# Mutations in a minibinder against a Granulicella DUF4440 protein

The binder covered a mixed surface on its target, a DUF4440 domain-containing protein from Granulicella. A helix and a neighboring strand and loop formed a hydrophobic patch, bordered by glutamates and by loops carrying charged and polar side chains. All structures and outcomes here were computed, and none was tested at the bench.

Target sequence: MLSAADKREIVAVVHGFEDAWAKRDMDAFRAMLTEDCDWVNIVGMHWHGREEVTEMHRVLLEGRYKGVNVHTLSHEESEIAPGVALVVQKSQLDDFTTPDGHLVKGLQNMGIMVLVKRDGKWLIRASENSSIDPRASMKPPAQ

Starting binder, 81 residues: SRDIFANISDEEFIKLAKKALKEFKKEVKEASDDDDDFGGFGFDLVDPDQQAYLQPMIASLLRRSRKNPEAYEILKEFMSY

Here is the predicted structure of the unmutated complex.
């Protein structure tokens, strides 16, 4: 069971990620990760360790997501072992245009983060993100 | 996995990566000319054999990008589609 202080710190990590994106603050983002962090992006690429994860995020924020912010829509946090937390979150990107001219509108992702408490500080140990397919979210046809 | 391009000079690797990027952009363009209902990464639009070729290339671009500005620019372009 997460303490109130732990829950606040974990929620601060969730919004700290959002803030680091908005500010393009890769030092702040890097500081949120464990050295051995595992990151799986929405197309199944696996980035190994804090340095790879940080560098690829910098690449994306200077290219594909230049001027694009991420917004947390919901988050649910729980302790799955002493000092280990799971966060399930939904997020949405600002609209953006790909280099070949496709407008991407309101792309939403569901993600899971595993956080670990190290030296009194909650850090991201692993993250996986999936794009929400609008077809999978459609309500059933009228009966 | 290992960098299968580790023994290739940056100059040689950049030539290969530029060629791969050109082919990737062509395939993404061809796949996205239909009515595209979802604007995910172009990587998802290319066939599985090309995806398998591109993954180690993207990983090698990432490893070179901190010290090679041209590798960085190619990587950025790959990841922008």
């Amino acid at each position: 069971m997460l303490s109130a202080a732990d829950k606040r710190e974990i929620v601060a990590v969730v919004h700290g990620f959002e803030d680091a994106w908005a500010k393009r603050d890769m030092d702040a983002f890097r500081a949120m990760l464990t050295e051995d962090c595992d990151w799986v992006n929405i197309v199944g690429m696996h980035w190994h360790g804090r340095e790879e994860v940080t560098e690829m995020h910098r690449v994306l924020l200077e290219g594909r997501y230049k001027g694009v912010n991420v917004h947390t829509l919901s988050h649910e946090e729980s302790e799955i072992a002493p000092g280990v937390a799971l966060v399930v979150q939904k997020s949405q990107l600002d609209d953006f245009t790909t280099p070949d001219g496709h407008l991407v509108k309101g792309l939403q992702n569901m993600g899971i983060m595993v956080l670990v408490k190290r030296d009194g500080k909650w850090l991201i140990r692993a993250s996986e993100n999936s794009s929400i397919d609008p077809r999978a979210s459609m309500k059933p046809p009228a009966q | 996995s290992r960098d299968i391009f580790a023994n290739i000079s940056d100059e040689e690797f950049i030539k290969l990566a530029k060629k791969a990027l050109k082919e990737f952009k062509k395939e993404v363009k061809e796949a996205s000319d239909d009515d595209d209902d979802f604007g995910g990464f172009g990587f998802d639009l290319v066939d599985p054999d090309q995806q398998a070729y591109l993954q180690p290339m993207i990983a090698s671009l990432l490893r070179r990008s901190r010290k090679n500005p041209e590798a960085y620019e190619i990587l950025k372009e790959f990841m922008s589609y």

At the start, binder F41, F43, I58, L62, L75 and M79 lay over the patch, which included target I42, V43, M45, M56, V59 and L60. The binder's second helix also met target E52 and E55, and its C-terminus reached target R64, P99 and D100. All mutations were in the binder, and each mutant was made from the running best.

1. The mutant combined R to K at position 66 with Y to N at position 81. Predicted verdict: an impaired binder. Binder R66, in the second helix, had rested against target E55, whereas K66 found no lasting partner. The terminal Y81 had lain against target P99 and D100 with a backbone hydrogen bond to R64, but N81 only grazed R64 and P99. Either loss could have mattered, and the starting design stayed the running best.

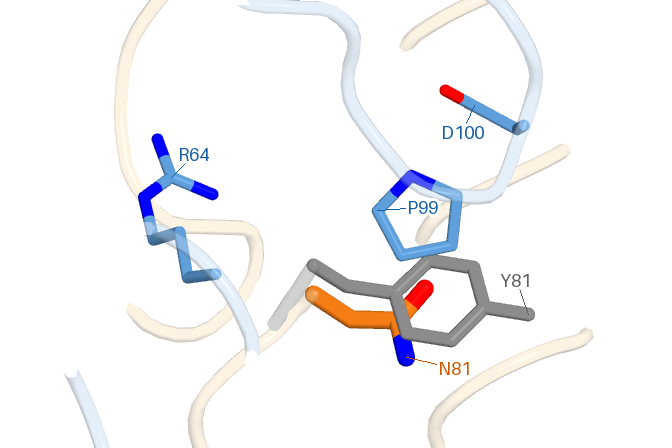
Y to N at position 81 beside target R64, P99 and D100, with the old side chain gray, the new one orange and target residues blue. Throughout, dashed lines are the polar contacts of just the one model drawn; only those that persist from model to model count as bonds in the text.

2. With D to R at position 37, the binder was predicted to bind the target better. In the loop after the first helix, D37 had made no stable contact. R37 formed a salt bridge with target D100 and leaned on H102. Replacing a negative charge with a long, positive side chain probably suited this acidic spot. The mutant became the running best.

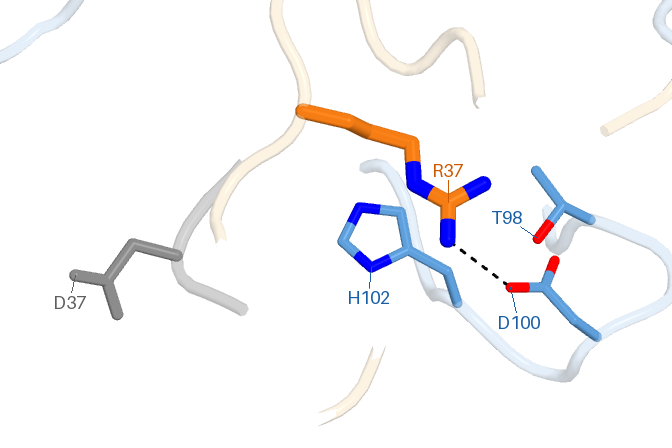
D to R at position 37 near target T98, D100 and H102, with the old binder overlaid on the new pose.

3. F to M at position 24 with F to Y at position 38 likely left predicted complex formation unaffected. Position 24, in the first helix, had no regular target contact either way. In the loop, F38 had touched target S131 and D133, while Y38 met L107, I132, D133 and P134 and hydrogen-bonded to the I132 backbone. Binder R63 and R66 lost their salt bridges, perhaps offsetting that gain. Neither mutation was carried forward.

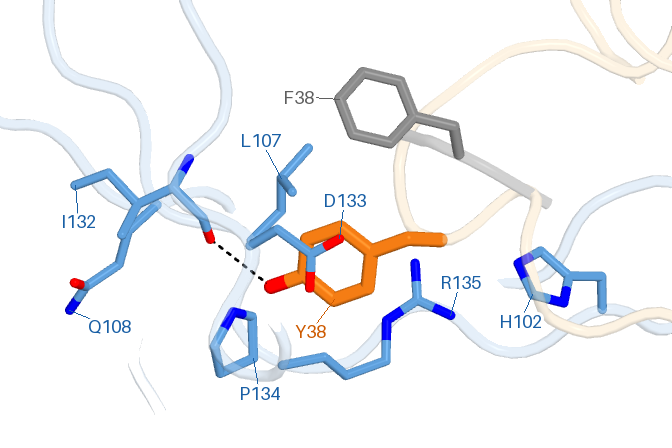
F to Y at position 38 near target L107, I132, D133 and P134, with the old binder overlaid on the new pose.

4. D to L at position 44 with A to V at position 59 gave a poorer predicted binder than the running best. Loop residue L44 gained a contact with target V43, and position 59 in the second helix remained uninvolved. Elsewhere, binder I58 left target M45, and the polar links from binder R63 and S65 to target E52 and E55 disappeared. The harm may have been indirect and could not be assigned to either mutation.

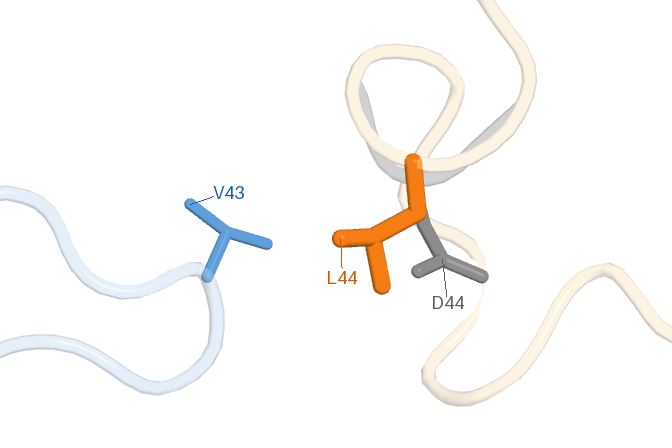
D to L at position 44 beside target V43.

5. Judged against the running best, S to V at position 80 diminished predicted binding. At the end of the third helix, the S80 hydroxyl had hydrogen-bonded to the backbone of target R64. V80 touched target G63, R64 and P99 and kept the bond made by its own backbone, but its side chain could not replace the hydroxyl's bond, which was the likely cost.

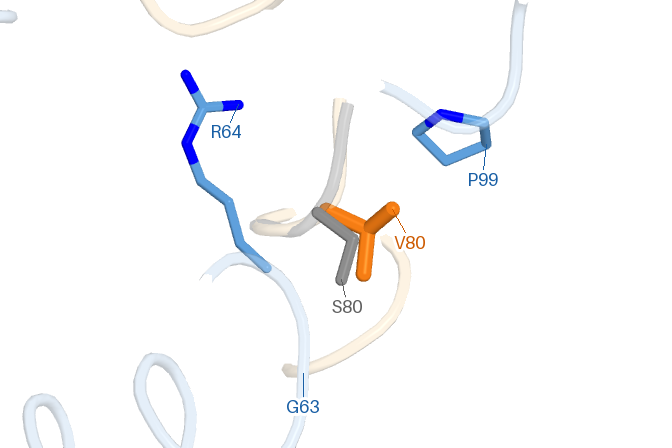
S to V at position 80 beside target G63, R64 and P99.

6. Next came S to F at position 80, which tended to worsen modelled binding. Like valine, F80 lay against target G63, R64 and P99 with no side-chain hydrogen bond to the R64 backbone. A larger nonpolar surface apparently did not compensate for that bond.

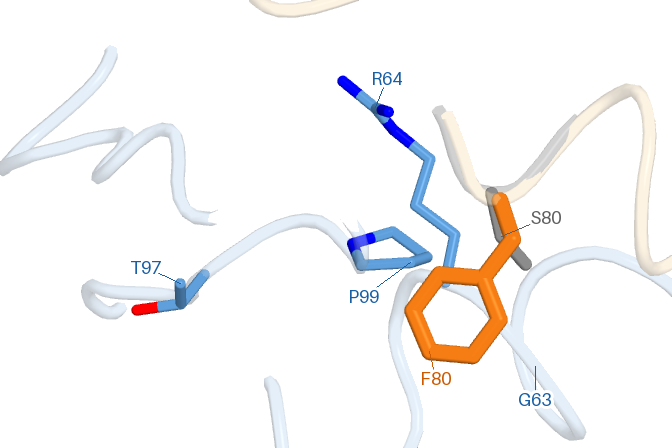
S to F at position 80 beside target G63, R64, T97 and P99.

7. The mutant paired R to N at position 37 with Y to Q at position 72. Computed verdict: an impaired binder. N37 lost the salt bridge to target D100 and only brushed H102. In the third helix, Y72 had covered target R58 and V59 and hydrogen-bonded to E62, all of which Q72 scarcely reached. A new salt bridge from binder K76 to target E62 did not rescue the pair.

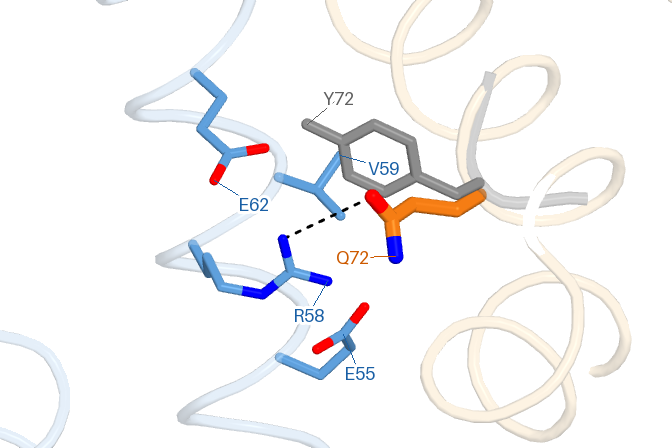
Y to Q at position 72 beside target E55, R58, V59 and E62.

8. With R to D at position 37 and R to K at position 66, the binder was expected to bind worse. The reversion removed the contacts with target D100 and H102. K66 kept the positive charge but lost both the salt bridge to target E51 and the contact with E55. The result agreed with mutant 2 on position 37, leaving the lysine's share uncertain.

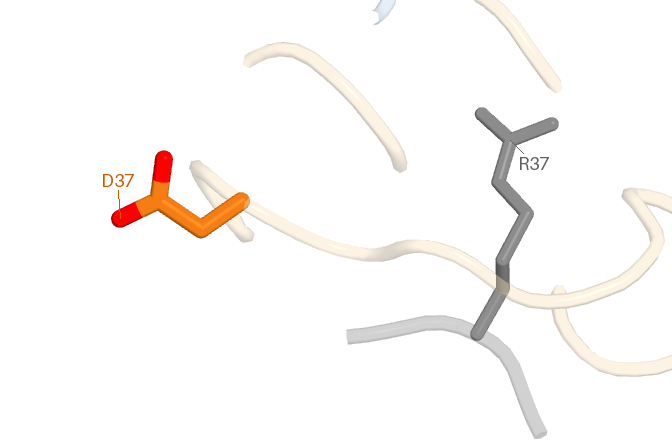
R to D at position 37, with the old binder overlaid on the new pose and no target residue near enough to draw.

9. F to W at position 43 likely disfavored complex formation, as modelled. Both rings contacted target V43 and M45 from the binder's loop, but the pose shifted with tryptophan. Binder F41 gained target F96 and L107, while binder G39 and G40 lost their backbone hydrogen bonds to target R64. The larger ring may have pushed the loop out of a favorable position.

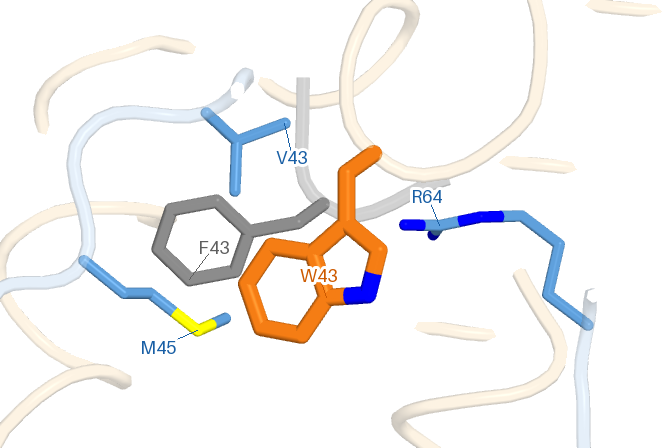
F to W at position 43 beside target V43, M45 and R64.

10. I to H at position 58 made a poorer predicted binder than the running best. This second-helix position still touched target M45, but binder R63 and S65 lost their links to target E52 and E55. A polar ring probably suited the methionine less well than an aliphatic side chain did.

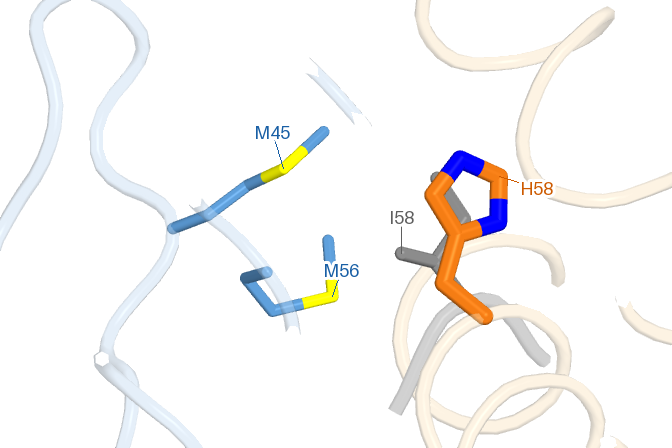
I to H at position 58 beside target M45 and M56.

11. Compared with the running best, S to R at position 65 reduced computed binding. In the second helix, S65 had hydrogen-bonded to target E55, and R65 made a salt bridge there instead. However, binder R66 came away from that glutamate, R63 lost target E52, and binder G39 lost its bond to target R64. The bulkier residue seemingly disturbed more than its charge repaid.

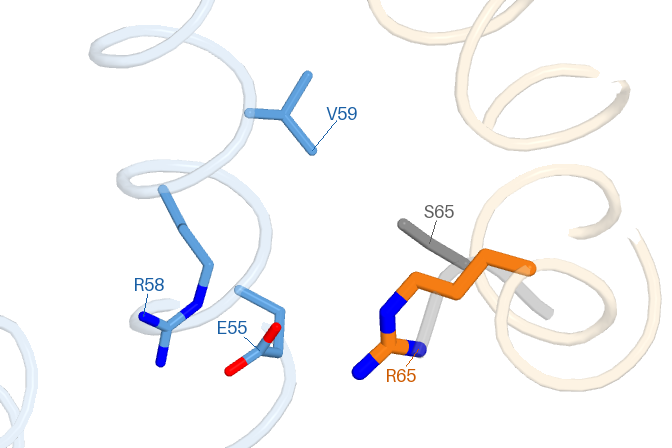
S to R at position 65 beside target E55, R58 and V59.

12. R to G at position 66 tended to worsen predicted binding. Removing the side chain eliminated the salt bridge with target E51 and the contact with E55, and nearby binder R63 and S65 lost their partners too. Glycine may also have loosened the helix. Unlike mutants 1 and 8, this one isolated position 66.

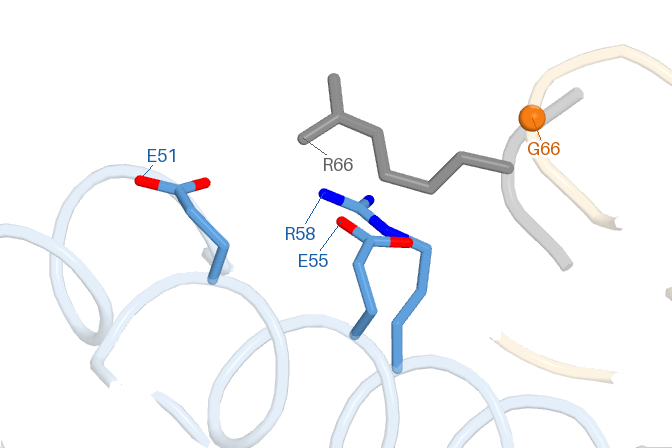
R to G at position 66 beside target E51, E55 and R58.

13. The mutation was I to L at position 58. Predicted verdict: an equivalent binder. L58 touched target M45 more lightly than I58 had, and the salt bridge from binder R63 to target E52 vanished, suggesting that this bridge was dispensable. Leucine preserved the aliphatic character that histidine had lacked. The running best was unchanged.

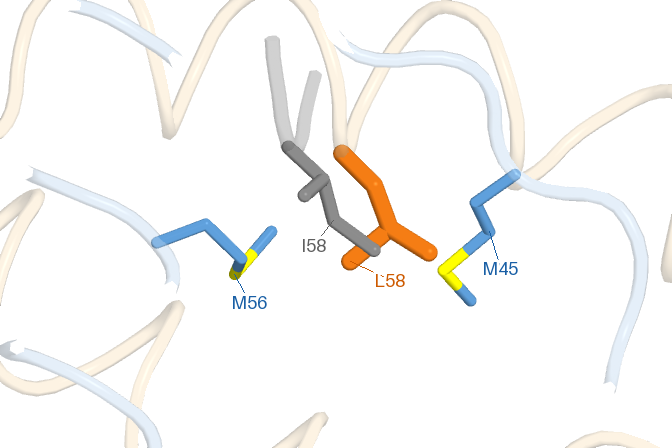
I to L at position 58 beside target M45 and M56.

14. With Y to K at position 81, the binder was predicted to bind less well. Y81 had rested on target P99 and D100, with its backbone bonded to R64. K81 only skimmed target R64 and D100, despite a charge complementary to the aspartate. As with N81 in mutant 1, the missing ring plausibly left the terminus poorly seated.

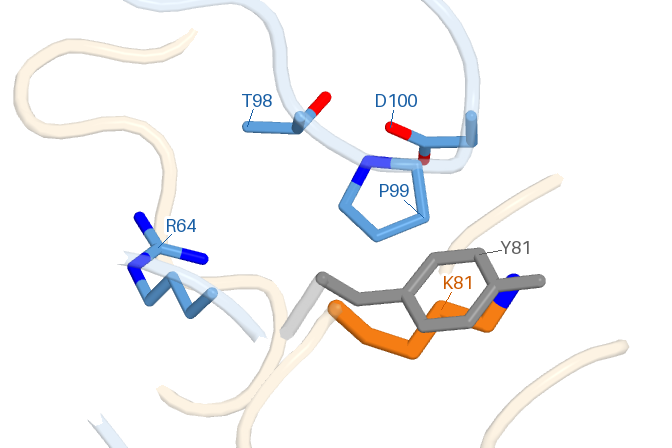
Y to K at position 81 beside target R64, T98, P99 and D100.

15. F to Y at position 38 with Q to R at position 55 likely favored complex formation, as computed. Where F38 had met target S131 and D133, Y38 nestled against I42, S131, P141 and A142 and hydrogen-bonded to the S131 backbone. In the second helix, Q55 had hardly reached target G44, whereas R55 bonded to the backbones of target V43, G44 and Q143, a role suited to arginine's reach and hydrogen-bond donors. Y38 had sat differently in mutant 3, so the mutations may have cooperated, but neither was tested alone. Both were carried into the new running best.

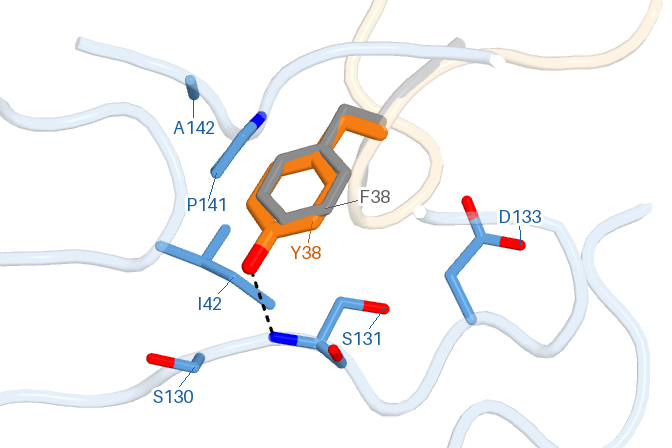
F to Y at position 38 beside target I42, S131, D133, P141 and A142.

16. S to D at position 80 left predicted binding on par with the running best. D80 retained the hydrogen bond to the target R64 backbone and touched G63 and P99. Set beside valine and phenylalanine, this suggested that the position needed a small side chain capable of hydrogen bonding. The mutation was not kept.

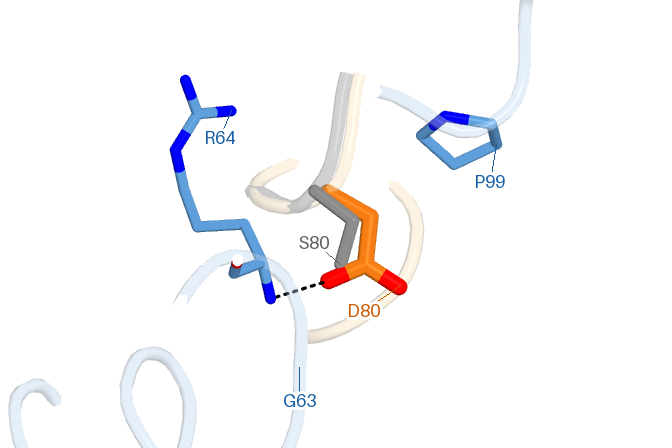
S to D at position 80 beside target G63, R64 and P99.

17. Judged against the running best, R to V at position 55 with Y to E at position 81 diminished modelled binding. V55 lost the bonds to target V43, G44 and Q143. E81 kept its links to target R64 and P99 but lost D100, possibly through charge repulsion. Binder Y38 also parted from target I42 and S131, hinting that R55 had helped hold it there, although the two mutations were not separated.

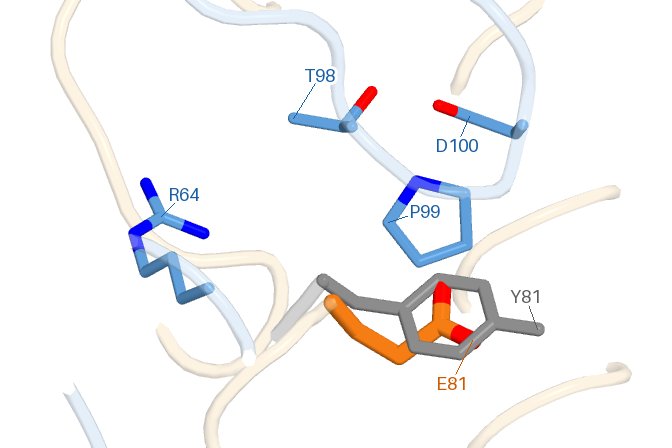
Y to E at position 81 beside target R64, T98, P99 and D100.

18. I to L at position 58 with K to Q at position 76 tended to leave predicted binding alone. L58 kept the contact with target M45. In the third helix, Q76 still lay along target V59 and G63 but no longer met E62, so a positive charge there seemed unnecessary. Neither mutation was retained.

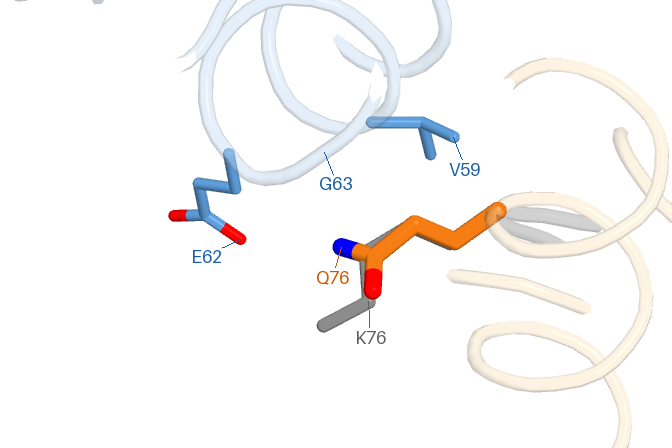
K to Q at position 76 beside target V59, E62 and G63.

The overall best was mutant 15, carrying D to R at position 37, F to Y at position 38 and Q to R at position 55. It was predicted to be a far better binder than the starting design, and its interface was modelled with confidence.

Final binder: SRDIFANISDEEFIKLAKKALKEFKKEVKEASDDDDRYGGFGFDLVDPDQQAYLRPMIASLLRRSRKNPEAYEILKEFMSY

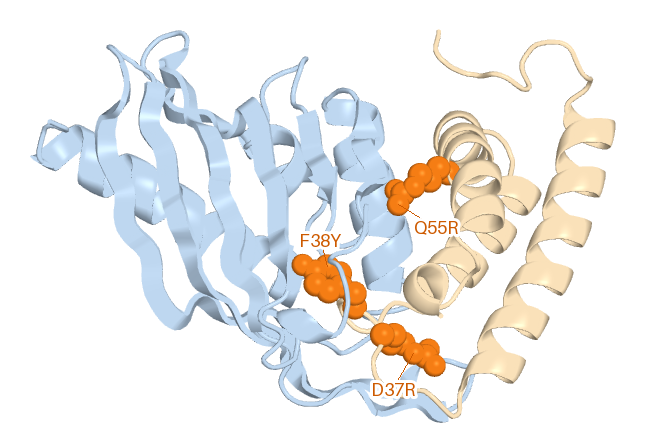
The whole final complex, with the target pale blue, the binder pale orange and the side chains that differ from the start as orange spheres.

Overall, the predictions favored a hydrophobic center ringed by well-placed polar contacts. Over target V43 and M45, they preferred phenylalanine at binder position 43 and isoleucine or leucine at 58. Binder F41, L62, L75 and M79 completed that center but were never varied. Around it, they favored arginine at 37 for target D100, arginine at 66 for the acidic helix, and tyrosine at 38 together with arginine at 55 for the target's backbone. Serine suited position 65, serine or aspartate suited 80, and tyrosine suited 81 and possibly 72, which was changed only in a pair. The changes to avoid were extra bulk at 43 or 65, histidine at 58, nonpolar side chains at 80, and loss of the arginine at 66 or the ring at 81.